Mutating a minibinder against a RelE/ParE family toxin

A phenylalanine on a strand, beside a helical face studded with arginines, marked the binding site on this target, a type II toxin-antitoxin system RelE/ParE family toxin from an uncultured Sphingomonas species. The binder was a 68-residue miniprotein. Every structure and binding effect described here was predicted by computer, not measured at the bench.

Target sequence: MSGSDEYGIAFTPAARGDLREIARFMAGVRGNDDATALVRSINDHVMALRTFPLRGAVPEEAHDMQNRSFRQLVHLDYQIVYTVAAKTVVVLLIADGRRDMQALLHERGLALDLAPDP

Starting binder: ENFVVIPFFPIENGEPAVEFELWRLNDDGEDELVAEKVVIVPKGASPAEIKKLEKEFKKEALKELKKR

Predicted starting complex, target first:
Amino acid sequence: MSGSDEYGIAFTPAARGDLREIARFMAGVRGNDDATALVRSINDHVMALRTFPLRGAVPEEAHDMQNRSFRQLVHLDYQIVYTVAAKTVVVLLIADGRRDMQALLHERGLALDLAPDP
Amino acid sequence: ENFVVIPFFPIENGEPAVEFELWRLNDDGEDELVAEKVVIVPKGASPAEIKKLEKEFKKEALKELKKR
């Protein structure tokens, strides 16, 4: 089994934009110190995926089949959606949890890969 | 004065790295990338080690900006 492996972490261009937008919003509402702290806090949670990419992960069956399904972390009011490909955690989307996550996934072409048919 | 560091974790030449971006946030929405640095990290670098690199990057980048 994979022993002392560490996973790479990548942010898609859209996810990078999400993080910048979150930082800008928080800076406007609570100031730059709070924005920096929030960004750092989100990144700390993402970095934990380097050693625990599949914590709360789907069964091994998903790894064999349509494990293109994304996983998510919830941190404060934010959902961090990611997928695991090879030895890399790919962060796809970071959004306030009050937003319609299904609509956001659809808008980004990340609509439910668990539903192969309409 | 209104600076945020955003880290990313690319693979650089087959090795894990951390990429730091220092952004100046402007009230008019025209945010500016002020500095960027990619650091190769040893295998098994802890989150604490990455955070230390982040703080050093921010400190050095801000000092370089203010020397002008």

The binder's first strand lay across the target's helices, with its second strand and its own helix alongside. Each variant was built from the baseline, the best design so far, and compared with it.

The first variant combined V4D, V5E and E19N, and was expected to hurt binding. Binder V4 had rested against target A23, V5 had grazed target V39, and E19 had formed a salt bridge with target R16. The variant could not be placed reliably on the target. Acids beside nonpolar surface and a lost charge pair were both plausible causes.

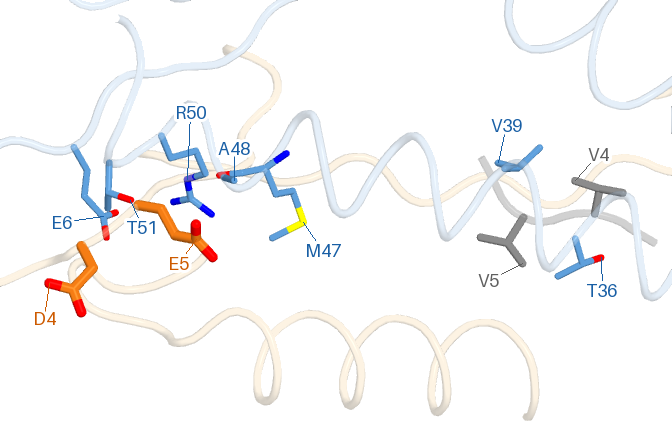
V4D and V5E laid onto the earlier pose, with old side chains gray, new ones orange and target residues, including T36 and V39, blue. Here and below, any dashes link polar atoms that lie close in one sampled model; some don't hold up in repeat predictions, and the text doesn't count them.

F8V with E54Q was also expected to hurt. Binder F8, in the first strand, had packed against target F11 and R16, while E54, in the helix, had paired with target R40. Valine has less reach than phenylalanine and glutamine has no charge, so either could have contributed. No dependable pose emerged.

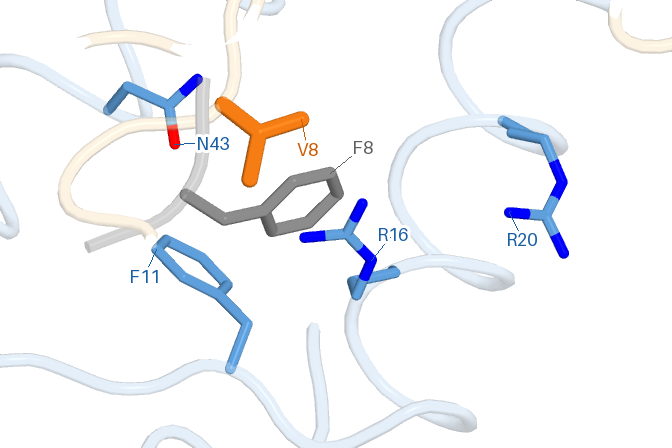
F8V with target F11, R16, R20 and N43.

I6V was expected to make little difference. Binder I6 had touched target L19 and R20, and valine, one carbon smaller, kept only L19. The position apparently tolerated this trimming, and the baseline stayed as it was.

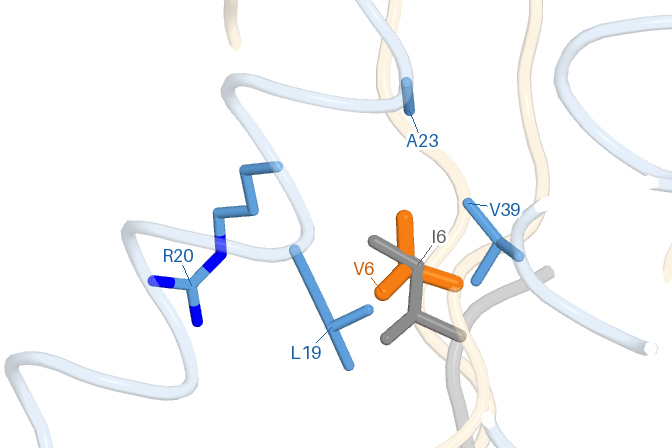
I6V with target L19, R20, A23 and V39.

For E21M, the prediction was that it would hurt. From the second strand, binder E21 had formed salt bridges with target R16 and R20. Methionine is similarly long but uncharged, and the model found no convincing placement for the variant, suggesting that the charge mattered.

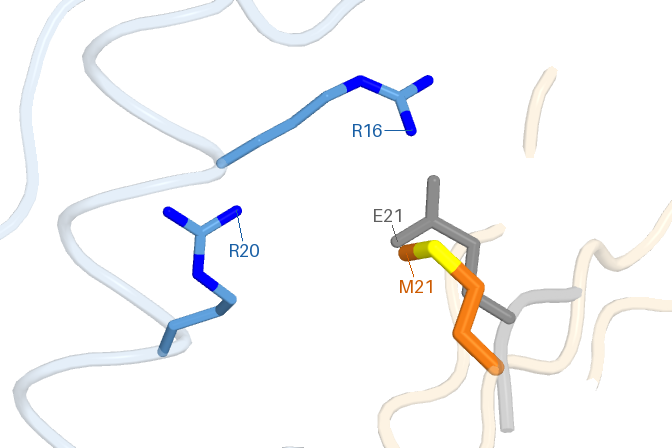
E21M with target R16 and R20.

F9A was expected to help greatly. Binder F9 had packed against target I9 and M47, whereas alanine only brushed target F11 and N43. Along the same strand, binder I6 gained target A23, and binder F8 gained target R20 while losing F11. The large ring may have kept the strand from settling, though the contacts alone did not explain so large a gain. This variant became the baseline.

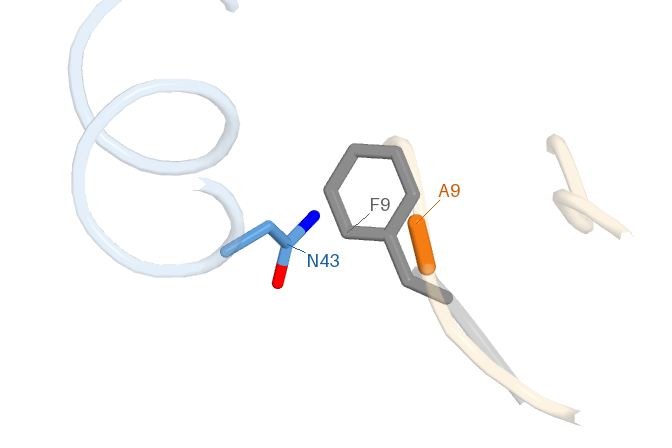
F9A near target N43, with the old binder laid onto the new pose.

Together, V4L and K51E were expected to help. Binder V4 now touched target N32, and the longer leucine extended that contact to A23, R24 and A27. In the binder's helix, K51 had held a positive charge near target R40, and glutamate formed a salt bridge there instead. Binder A9 also settled against target F11 and N43, while binder N26 lost a backbone hydrogen bond to target R24. Either mutation could have supplied the benefit, and both were carried forward.

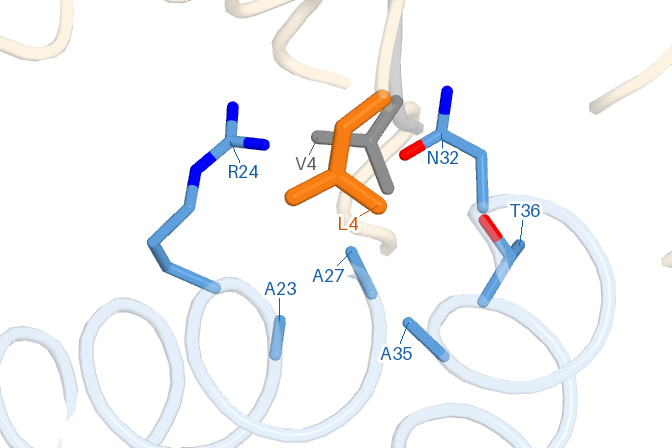
V4L with target A23, R24, A27, N32, A35 and T36.

E21R was expected to hurt badly. The binder's salt bridges from this position to target R16 and R20 gave way to a positive charge close to R16. Binder I11 picked up contacts with target I9 and M47, but binder L4, F8 and A9 each lost some packing. Repulsion in place of attraction was the likely explanation.

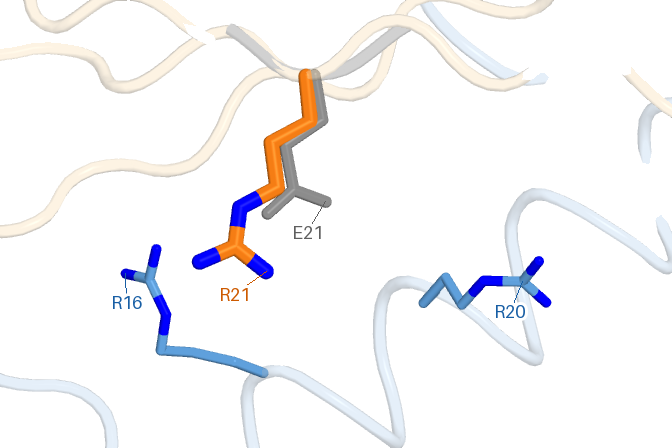
E21R with target R16 and R20.

E21A, too, was expected to do considerable harm. Alanine could not pair with target R16 or R20, and the variant had no trustworthy pose. Since alanine brings neither bulk nor positive charge, simply removing the binder's carboxylate appeared to be costly.

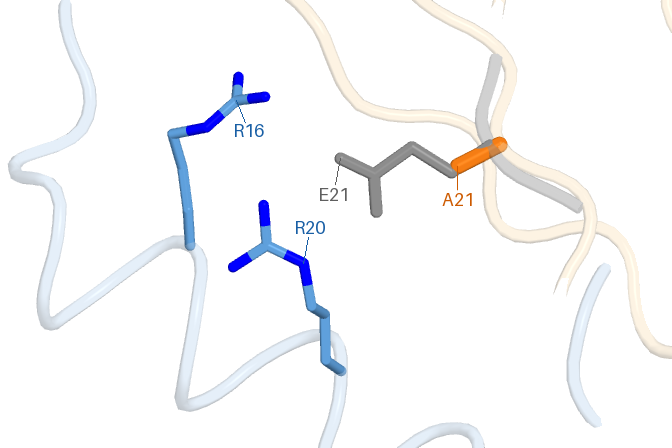
E21A laid onto the earlier pose, with target R16 and R20.

With E54Y, the expected effect was to hurt binding. Binder E54 had packed against target T36 and R40 and formed a salt bridge with the latter. Tyrosine kept only T36. Binder I11 gained contact with target I9, but other interactions disappeared, including the salt bridge from binder E12 to target R50. A neutral ring seemed a poor substitute for an acid facing R40.

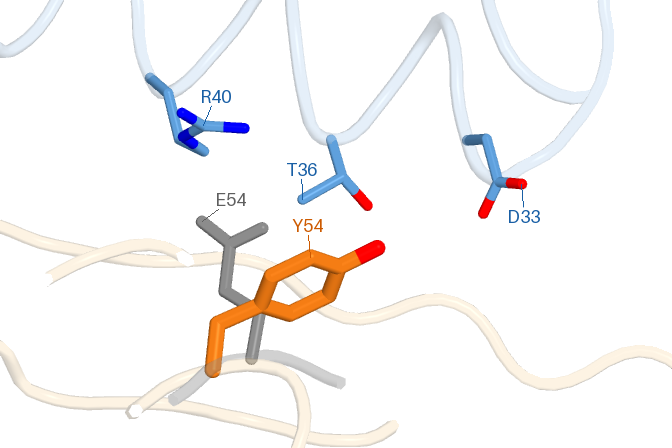
E54Y with target D33, T36 and R40.

The combination of P7E, E21V and E54D was expected to hurt severely. Binder P7 had lain against target T36, V39 and R40, with a backbone hydrogen bond to N43. The mutations put a charge on that partly nonpolar patch, removed the acid facing target R16 and R20, and shortened the one facing R40. The binder's position became uncertain. Earlier results made E21V a suspect, without clearing the others.

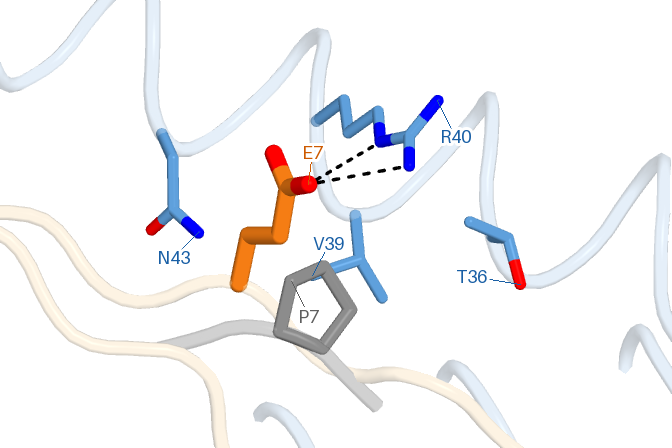
P7E with target T36, V39, R40 and N43.

E12D was expected neither to help nor to hurt appreciably. Binder E12, in the first strand, had paired with target R50, and the shorter aspartate made no lasting contact. That salt bridge therefore seemed dispensable. The baseline kept E12.

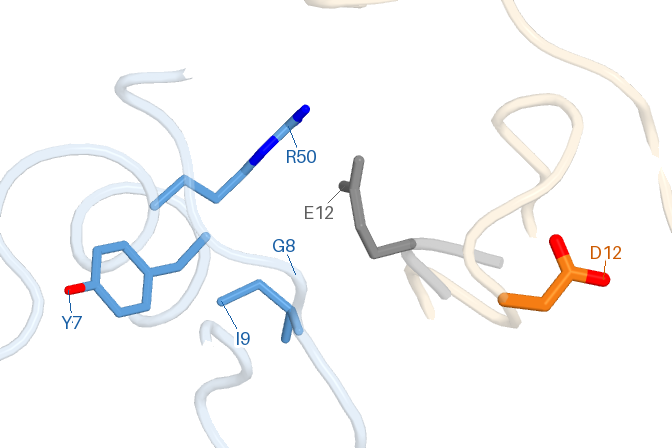
E12D with target Y7, G8, I9 and R50.

A variant carrying P7D, F8Y and L25V was expected to hurt a great deal. The binder shifted: residue 7 left target T36, V39, R40 and N43 for F11 and a salt bridge with R16, while residue 8 left target R16, L19 and R20 for I9, N43 and M47. Binder loop residue 25 still touched target R24, and binder D31 gained a salt bridge with target R20. However, binder L4 lost target A27 and N32, and V5 lost its backbone hydrogen bond to target T36. The new charge pairs apparently did not make up for displacing the strand.

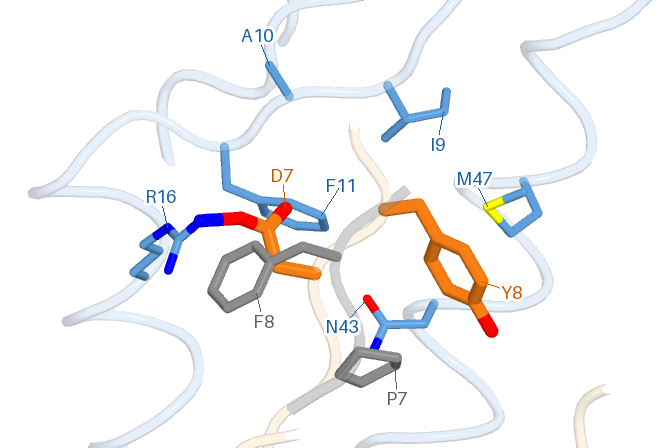
P7D and F8Y with target I9, F11, R16, N43 and M47, the old binder laid onto the new pose.

L4D paired with I50Y was expected to be very harmful. Binder L4 had covered target A23, R24, A27 and N32, and I50, in the helix, had leaned on target R40. No reliable complex was predicted. Aspartate is ill suited to covering alanines, and tyrosine may have crowded R40, but their effects could not be separated.

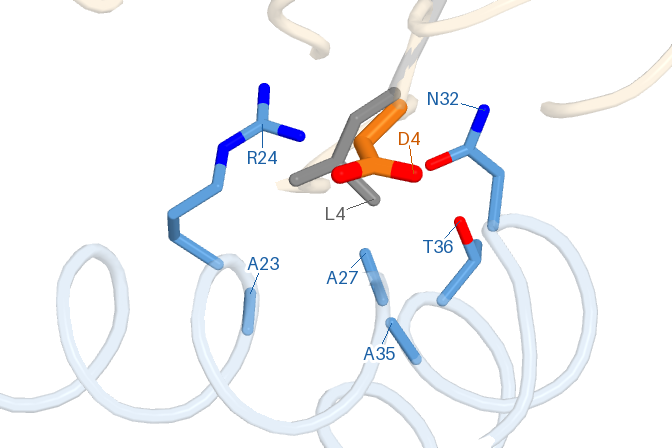
L4D laid onto the earlier pose, with target A23, R24, A27 and N32.

P7M, P10L and E51K were expected to help as a group. Methionine at binder position 7 gave up proline's contacts with target T36 and V39, but packed against R40 and N43 and kept the backbone hydrogen bond to N43. Binder P10 had packed against target M47, whereas leucine only skimmed I9 and M47. Lysine at binder position 51 still touched target R40, without the salt bridge. Binder F8 regained target F11, A9 gained a backbone hydrogen bond to target N43, and I11 reached target G8. Lost were binder L4's contact with target R24, A9's with F11, and E12's with R50.

Replacing the prolines may have let the strand fit better, though no mutation was isolated. This became the baseline, and the return to lysine suggested that an acid at binder position 51 was not essential.

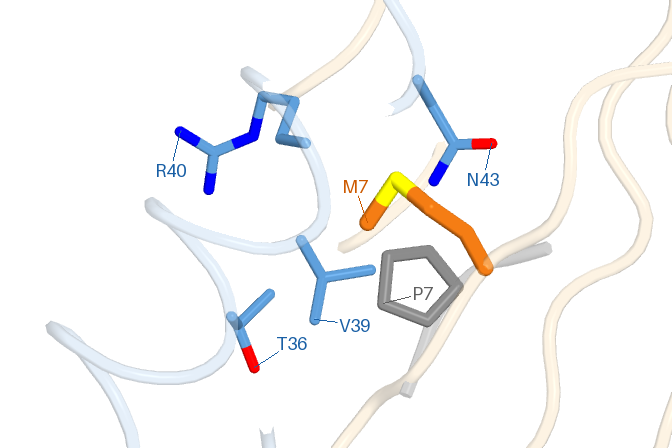
P7M with target T36, V39, R40 and N43.

Introducing F8E, I11V and K43R was expected to hurt. Binder F8 had nestled among target F11, R16, L19 and R20. In a different pose, glutamate touched target A10 and F11, hydrogen-bonded to the F11 backbone and paired with R16, but missed L19 and R20. Binder residue 11 lost its packing against target G8, I9 and R50, and binder loop residue 43 went from grazing target M1 and S2 to grazing E6. The lost packing probably outweighed the new polar contacts.

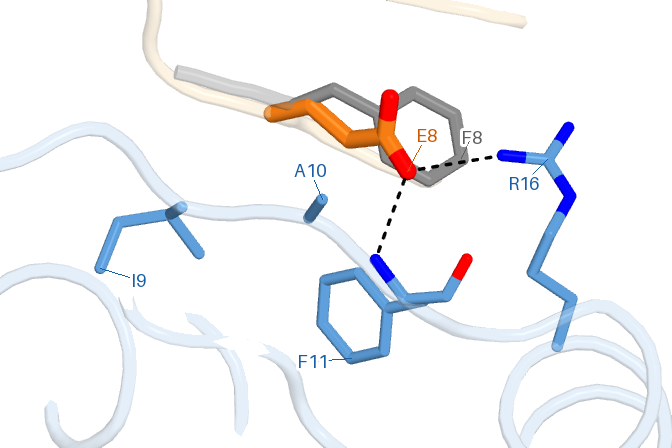
F8E with target I9, A10, F11 and R16, the old binder laid onto the new pose.

D27V was expected to leave binding much as it was. Binder D27, in a loop, had only brushed target R24, and valine made no persistent contact. This peripheral position seemed to matter little, and the mutation was not kept.

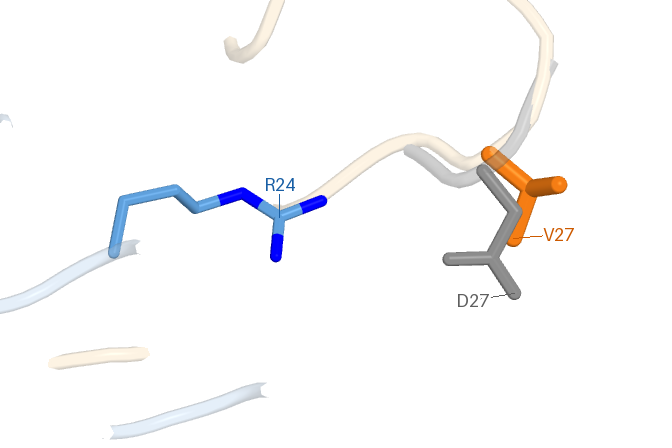
D27V with target R24.

The best design thus carried V4L, P7M, F9A and P10L. Its interface was modelled with confidence, and it was predicted to bind far better than the start.

Final binder: ENFLVIMFALIENGEPAVEFELWRLNDDGEDELVAEKVVIVPKGASPAEIKKLEKEFKKEALKELKKR

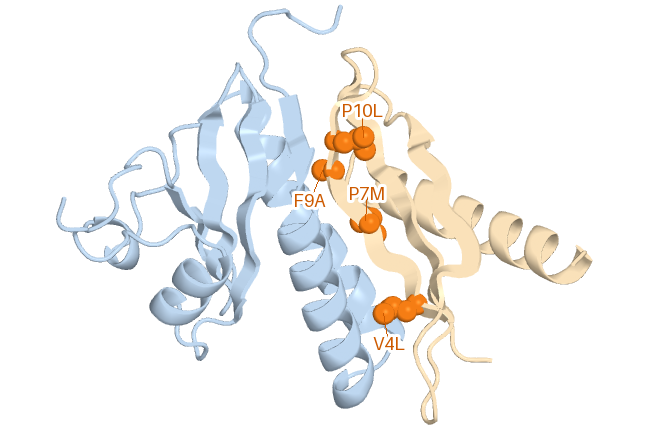
The final complex, with the target pale blue, the binder pale orange and side chains that differ from the start as orange spheres.

Overall, the predictions favored a largely nonpolar first strand, held by backbone hydrogen bonds to target N32, T36 and N43. Along that binder strand, they favored leucine at position 4 over target A23 and A27, isoleucine or valine at 6, methionine at 7 against target R40 and N43, and phenylalanine at 8 among target F11, R16, L19 and R20. The clearest gain came from a small side chain at 9. Support for positions 4, 7 and 8 came only from combined mutations.

Around the strand, the predictions favored acids facing the target's arginines, above all binder E21 near R16 and R20 and E54 at R40. Binder E19 and D31 also paired with target R16 and R24, while binder positions 12, 27 and 51 appeared more forgiving. The predictions argued against removing or reversing the charge at 21, against bulky rings at 9 or 54, and against acids at 4, 5, 7 or 8, which appeared only in variants expected to hurt.